# Side-chain replacements in a minibinder against phytoene synthase

A binder at this site on Novosphingobium phytoene synthase faces a mixed chemical problem. The target's helices present leucine, proline and aromatic side chains, which favor burial, alongside arginines, whose charges need water or a polar partner. Binding effects and structures described here are computational predictions, with no experimental measurement behind them.

Target sequence: MEQTSSDLELSPPERLAVLYAPRRLQALWEGFLLLDRRLADAAREGRDPLMIQLRLAWWRDRFEQPAAQWPLGEPLLTVLRAWDDERAALRAMVDGWEARIVGEDGGTELGKARVEAVCALGRLSGVRPDDAVRRAAAEWLGLDPPGASPPILPGGLRPLVILRGMALREAAGRPGGPVREFLAILRLGLLGR

Starting binder, 63 residues: MTLEEAEEQRELFARLLPEARRAADDNGDASDRRRRREEFIITSLEYLIELFAEEIERLRRAQ

The predicted pose of the binder on its target:
Amino acid sequence: MEQTSSDLELSPPERLAVLYAPRRLQALWEGFLLLDRRLADAAREGRDPLMIQLRLAWWRDRFEQPAAQWPLGEPLLTVLRAWDDERAALRAMVDGWEARIVGEDGGTELGKARVEAVCALGRLSGVRPDDAVRRAAAEWLGLDPPGASPPILPGGLRPLVILRGMALREAAGRPGGPVREFLAILRLGLLGR
Amino acid sequence: MTLEEAEEQRELFARLLPEARRAADDNGDASDRRRRREEFIITSLEYLIELFAEEIERLRRAQ
């Protein structure tokens, strides 16, 4: 498997969002966000379709095996070891990317897989996911229009509140410019809403 | 905000970033609370630089 994906880092907005989770839970968020970006890159337009399928299959095979069997040469798998009990959710993300690119399903399966992966992250964080978690994830990912008020979620899922807020403000054109955007995000991080 | 003002703000944050990183490195044995504060400051500067870079691009395109 290609080694260059290990050089990918979270973008500053993603990294800021992750900082609002308790330190012991940050790797769960980092792993999820990095994996999704790695799979998007593996399926990027312009790559050989056979190479796309081979790269996706490599990741799928890893998530069908316990983390103890994962090779040590891929740093993202090291970050993802905390996901061992929820490997099926990670595999579903690979399947969703394949359905989007090969199956041309418009991203339907991927959207569901991403929402279920956020629920799996909640379970790994000790949070029982409920309708609020699912709705916040769907709103973050653009699958559903935002509700009337921002969700109030446990601290381990504070990054979800922030990522949702960033996505909604981006869709609205970031009114008020960069300073107001920064302050709005700080408010979400501090207050949770 | 004018393009010139956005460029000046981005440059200010870009000059502050290495100083924040140096200060964090010098405090390697600091408490967990101080270490998290330093990480937050560094990440916030990186985010501000990105936000202003995007605003600069938007303003240049509007010319």

The starting binder meets the target through its second helix. Each mutant is made from the best design so far and compared with it.

## Phe52Asn

Binder Phe52 rests against target Pro178 and Val179. If Phe52Asn is introduced, binding is predicted to weaken. The mutant cannot be placed reliably on the target, so its contacts are unknown, although losing nonpolar cover is a plausible cause. Phe52 stays.

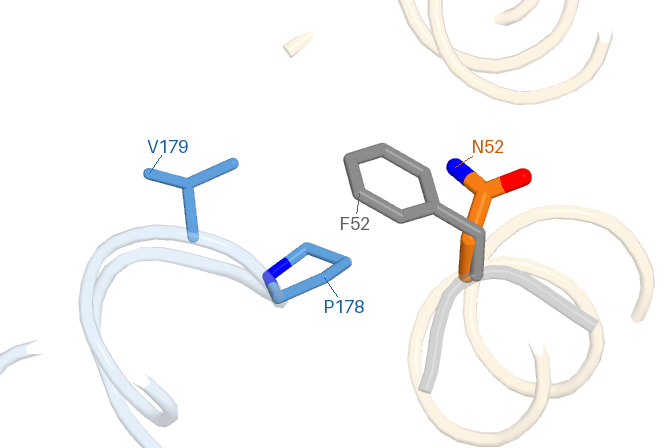
Phe52Asn, with the old side chain in gray, the new one in orange, and target Pro178 and Val179 in blue. Throughout, dashed lines are the polar contacts of just the one model drawn; some don't hold up in repeat predictions, and the text doesn't count them.

## Glu50Trp

Binder Glu50 lies against target Pro12 and Pro13. In the prediction, Glu50Trp leaves the binder holding the target far more tightly. Tryptophan keeps both prolines and reaches target Arg174, while binder Glu46 loses touch with Pro12. The broad indole probably suits proline rings better than a carboxylate does, and it can also lie against arginine. The replacement is carried forward.

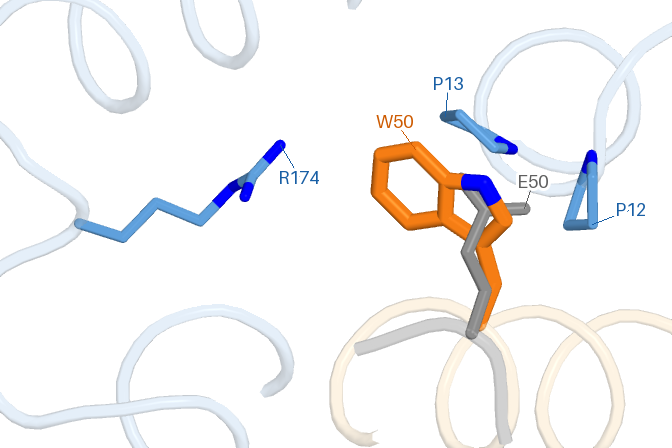
Glu50Trp with target Pro12, Pro13 and Arg174.

## Pro18Ala

Pro18, in the binder's first helix, has no lasting contact with the target. Following Pro18Ala, the target is expected to be bound better than by the best design so far. Alanine makes no steady contact either, and binder Phe40 loses target Leu186, so the contacts do not explain the gain. Restoring the backbone hydrogen bond that proline cannot donate may steady the helix. Ala18 is kept.

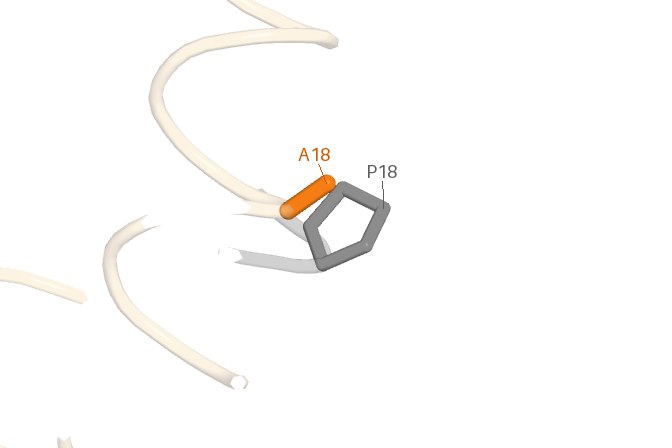
Pro18Ala, with no target residue near enough to draw.

## Glu46Gln

Binder Glu46 now forms a salt bridge with target Arg15. Weaker binding is computed for Glu46Gln. Glutamine still hydrogen-bonds to the arginine and is similar in size, which suggests that the negative charge itself matters. Glu46 stays.

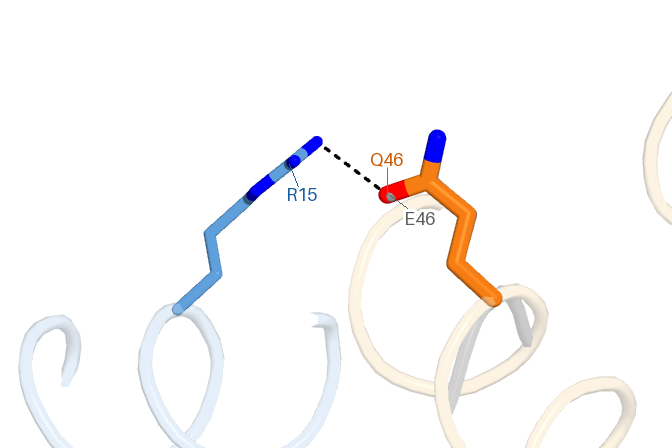
Glu46Gln with target Arg15.

## Phe40Met

Binder Phe40 touches target Leu16 and Tyr20. If Phe40Met is introduced, predicted binding stays about the same. Methionine keeps Tyr20 and trades Leu16 for Leu19, so a flexible nonpolar chain appears to cover this patch about as well as a ring. Phe40 is retained.

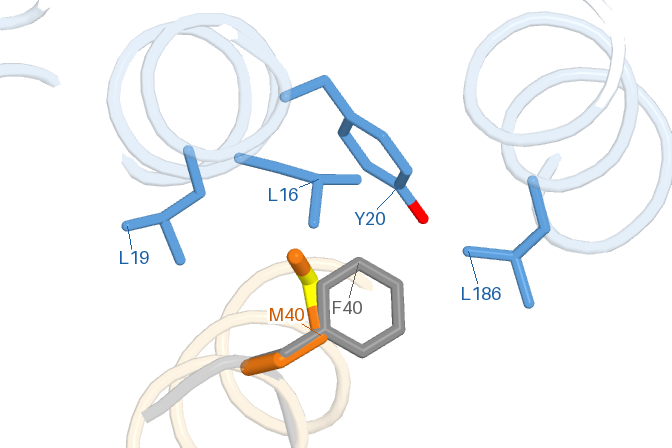
Phe40Met with target Leu16, Leu19, Tyr20 and Leu186.

## Phe52Trp

Here the binder ring covering target Pro178 and Val179 is enlarged. As modelled, Phe52Trp leaves the target bound about as tightly. Tryptophan touches only Pro178, while binder Phe40 regains target Leu186. The extra ring area apparently adds no useful burial, and Phe52 remains.

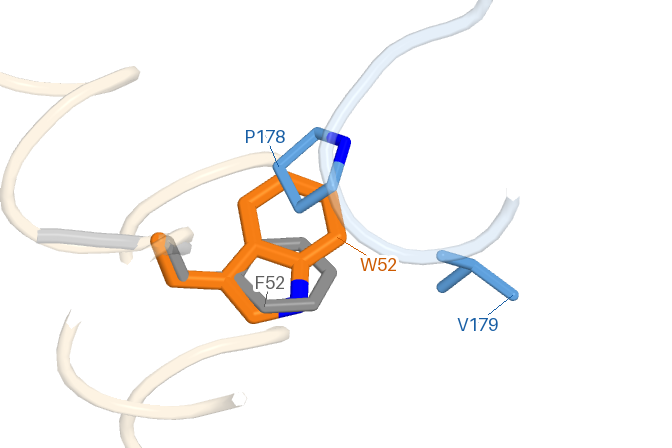
Phe52Trp with target Pro178 and Val179.

## Leu48Phe

Binder Leu48 sits against target Phe182. Following Leu48Phe, the target is predicted to be bound less well than by the best design so far. Phenylalanine keeps Phe182 and adds target Val179, so contacts alone do not account for the loss. The larger, rigid ring may fit awkwardly between the helices. Leu48 stays.

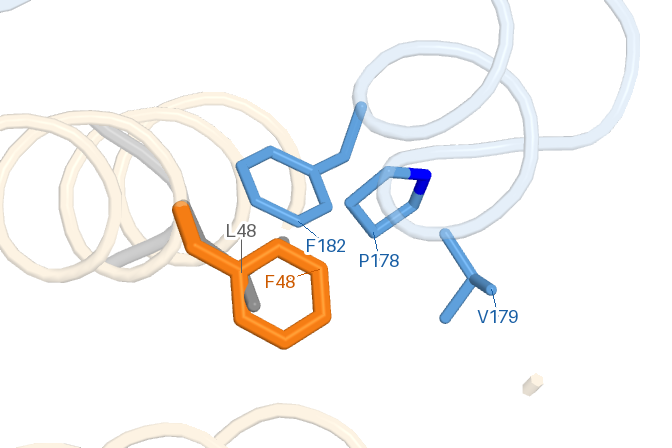
Leu48Phe with target Pro178, Val179 and Phe182.

## Arg36Gln

Binder Arg36 holds its positive charge close to that of target Arg23. Essentially unaltered binding is computed for Arg36Gln. Glutamine only grazes Arg23, and removing the like charge seems insufficient by itself to help. The replacement is not adopted.

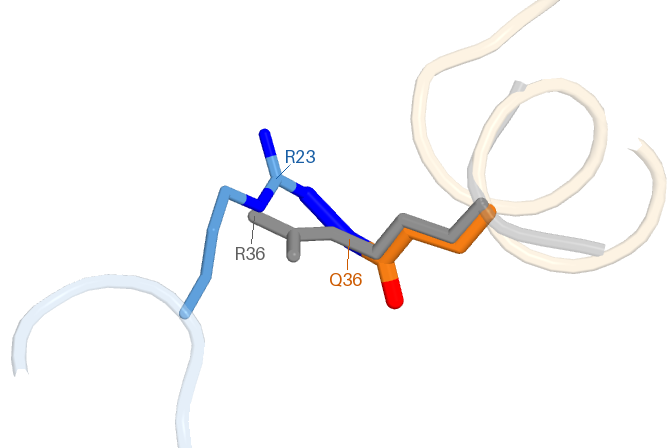
Arg36Gln with target Arg23.

## Glu7Leu/Glu46Gln/Tyr47Leu

In the binder, first-helix Glu7 has no stable target contact, Glu46 pairs with target Arg15, and Tyr47 nestles among target Pro13, Leu16, Met166, Phe182 and Ile185. If Glu7Leu/Glu46Gln/Tyr47Leu is introduced, binding is expected to weaken.

Leu7 remains out of steady contact, and Gln46 reduces the salt bridge to a hydrogen bond. Leu47 gains target Pro12 but loses Met166, and binder Leu51 loses target Arg174. Because Glu46Gln is unfavorable alone, it could explain the result, and the effects of the other two cannot be separated. None is kept.

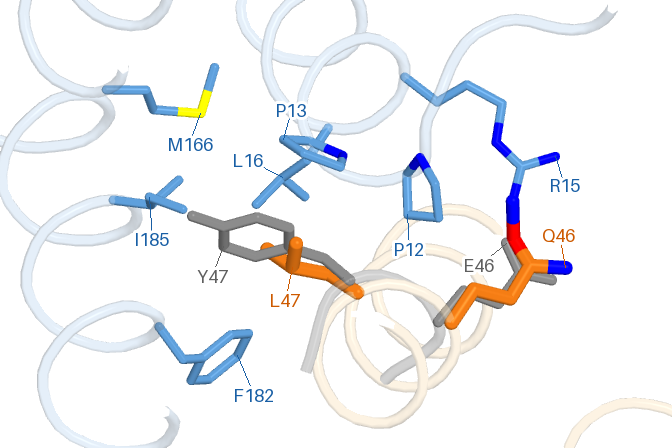
Tyr47Leu and Glu46Gln with target Pro12, Pro13, Arg15, Leu16, Met166, Phe182 and Ile185.

## Gln9Gly/Leu12Phe/Arg36Glu

Gln9 and Leu12, in the binder's first helix, make no lasting target contact, while binder Arg36 faces target Arg23. In the prediction, Gln9Gly/Leu12Phe/Arg36Glu leaves the binder holding the target more tightly.

Glu36 lies against Arg23 and forms a salt bridge with it, whereas Gly9 and Phe12 stay off the interface. Binder Met1 also gains target Pro178, and binder Phe40 recovers target Leu186. Turning repulsion into attraction is a plausible contribution, consistent with the neutral result for glutamine, but no mutant isolates it. All three replacements are carried forward.

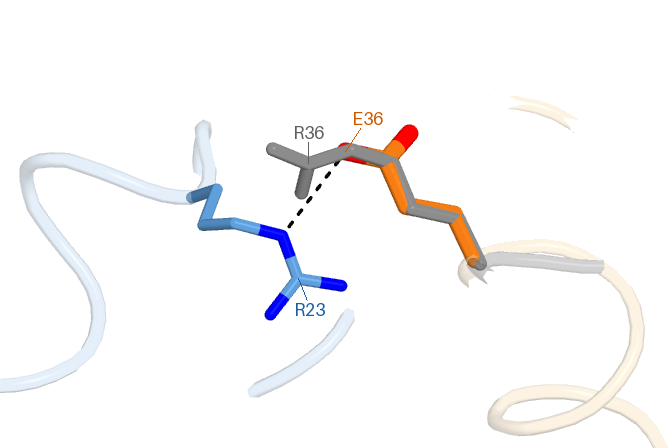
Arg36Glu with target Arg23.

## Thr43Glu

Binder Thr43 touches target Arg15, Leu16 and Leu19. Following Thr43Glu, the target is expected to be bound about as well as by the best design so far. Glutamate adds a salt bridge to Arg15 but gives up Leu16, and the two changes may cancel. Thr43 stays.

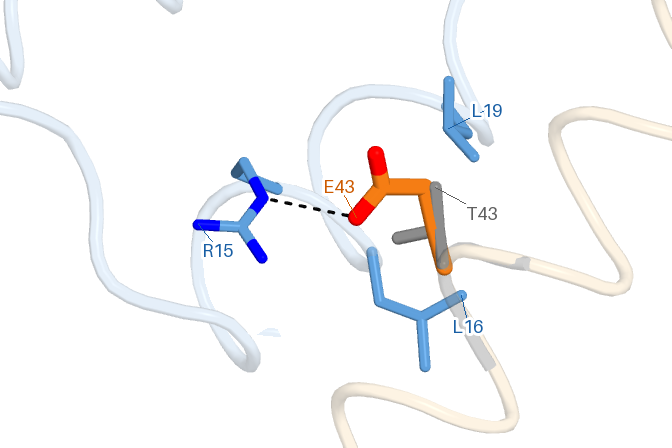
Thr43Glu with target Arg15, Leu16 and Leu19.

## Ile41Ala

Ile41 lies on the binder's second helix without steadily touching the target. Little change in binding is computed for Ile41Ala. Alanine likewise makes no lasting contact, which probably explains the tolerance. Ile41 is retained.

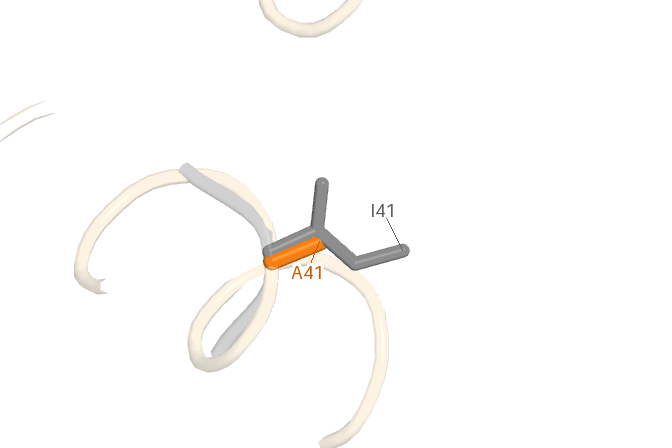
Ile41Ala, with no target residue close enough to show.

## Glu36Asp

Binder Glu36 both rests against target Arg23 and pairs with its charge. If Glu36Asp is introduced, predicted binding stays about the same. The shorter aspartate loses the packing but preserves the salt bridge, suggesting that charge matters more than length here. Glu36 remains.

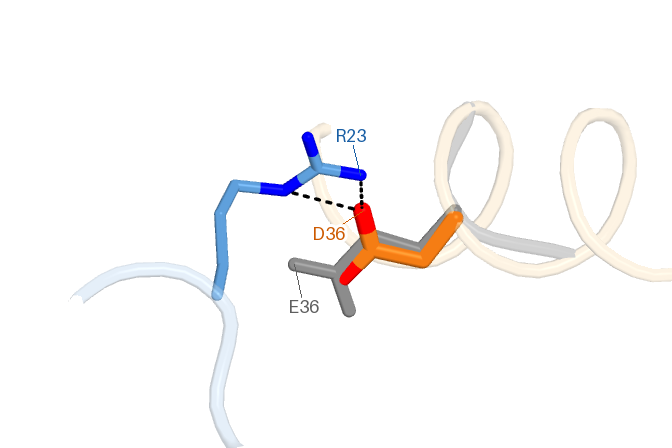
Glu36Asp with target Arg23.

## Trp50Leu

Binder Trp50 spans target Pro12, Pro13 and Arg174. As modelled, Trp50Leu leaves the target bound less tightly. Leucine keeps the prolines but loses Arg174, while binder Glu46 regains Pro12. Both leucine and the original glutamate miss this arginine, so tryptophan's advantage probably lies in its reach and aromatic face more than in nonpolar character alone. Trp50 stays.

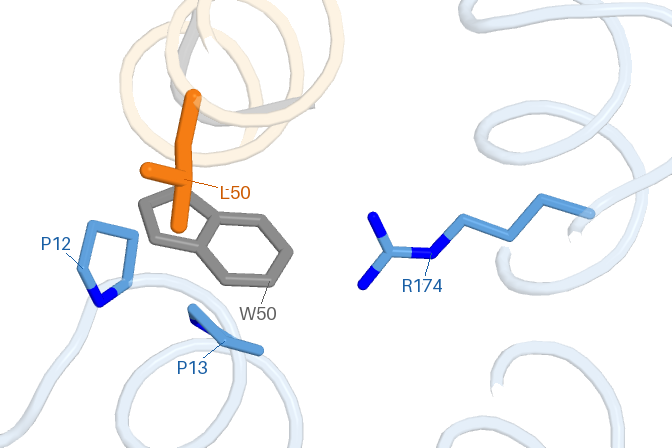
Trp50Leu with target Pro12, Pro13 and Arg174.

## Leu48Ile

Binder Leu48, which contacts target Phe182, is exchanged for its isomer. Following Leu48Ile, the target is predicted to be bound about as well as before. Isoleucine touches target Val179 and Phe182, as phenylalanine does at this position, but without the penalty. This points to size or shape as the constraint. Leu48 is retained.

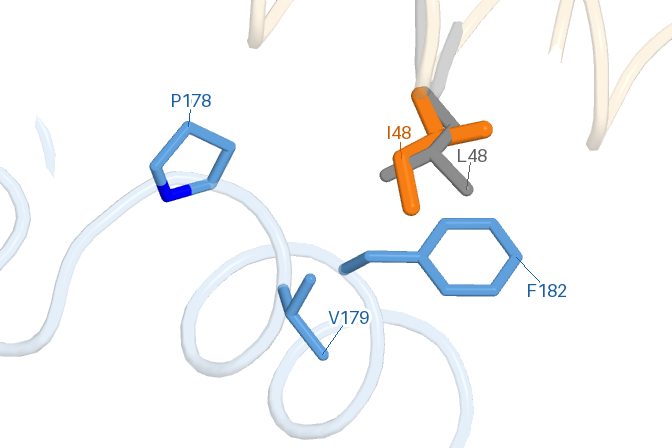
Leu48Ile with target Pro178, Val179 and Phe182.

## Tyr47Phe

Binder Tyr47 sits among target Pro13, Leu16, Met166, Phe182 and Ile185. Essentially unaltered binding is computed for Tyr47Phe. Phenylalanine preserves all these contacts, although binder Phe40 loses target Leu186. The ring appears to do the packing, with the hydroxyl dispensable. Tyr47 stays.

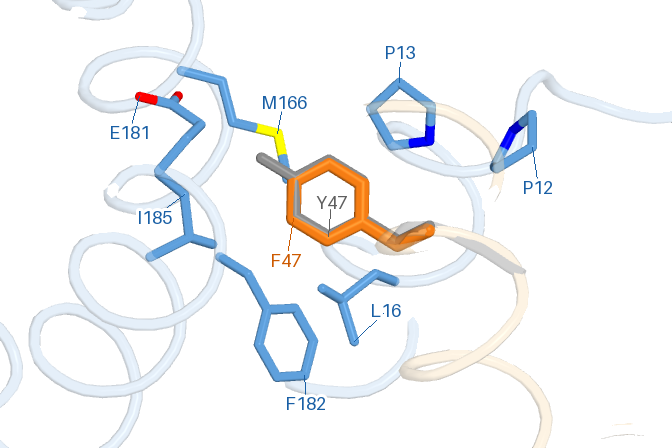
Tyr47Phe with target Pro12, Pro13, Leu16, Met166, Glu181, Phe182 and Ile185.

## Gln9Gly/Leu12Phe/Pro18Ala/Arg36Glu/Glu50Trp

The best design overall combines these five replacements. It is predicted to bind far better than the starting binder, and its interface is modelled with confidence.

Final sequence: MTLEEAEEGREFFARLLAEARRAADDNGDASDRRREREEFIITSLEYLIWLFAEEIERLRRAQ

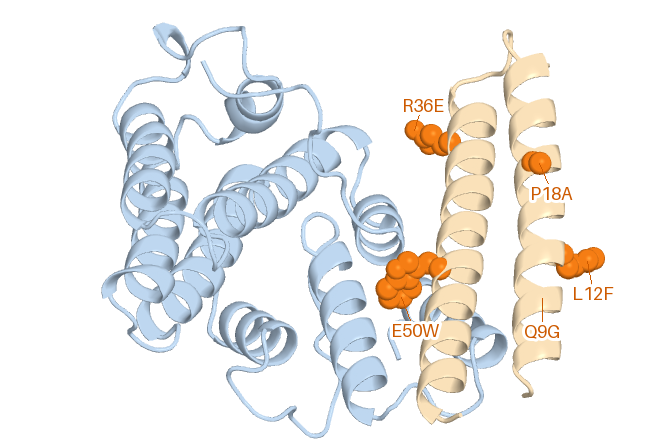
The whole final complex, with the target in pale blue, the binder in pale orange, and side chains that differ from the start as orange spheres.

The predictions favor a binder helix with a nonpolar face bordered by acids. The clearest preference is tryptophan at position 50, spanning target Pro12, Pro13 and Arg174. Position 47 accepts tyrosine or phenylalanine against the patch around target Leu16 and Phe182. Position 48 suits leucine or isoleucine, position 52 a large aromatic residue over target Pro178, and position 40 phenylalanine or methionine.

Among the acids, binder Glu46 is favored opposite target Arg15. Glutamate and aspartate serve equally at position 36 opposite target Arg23, although the gain there is seen only alongside other replacements. Binder Leu51 and Glu54 both engage target Arg174 but remain untested, and away from the interface alanine is favored over proline at position 18. The predictions argue against glutamine at 46, phenylalanine at 48, leucine or glutamate at 50, and asparagine at 52.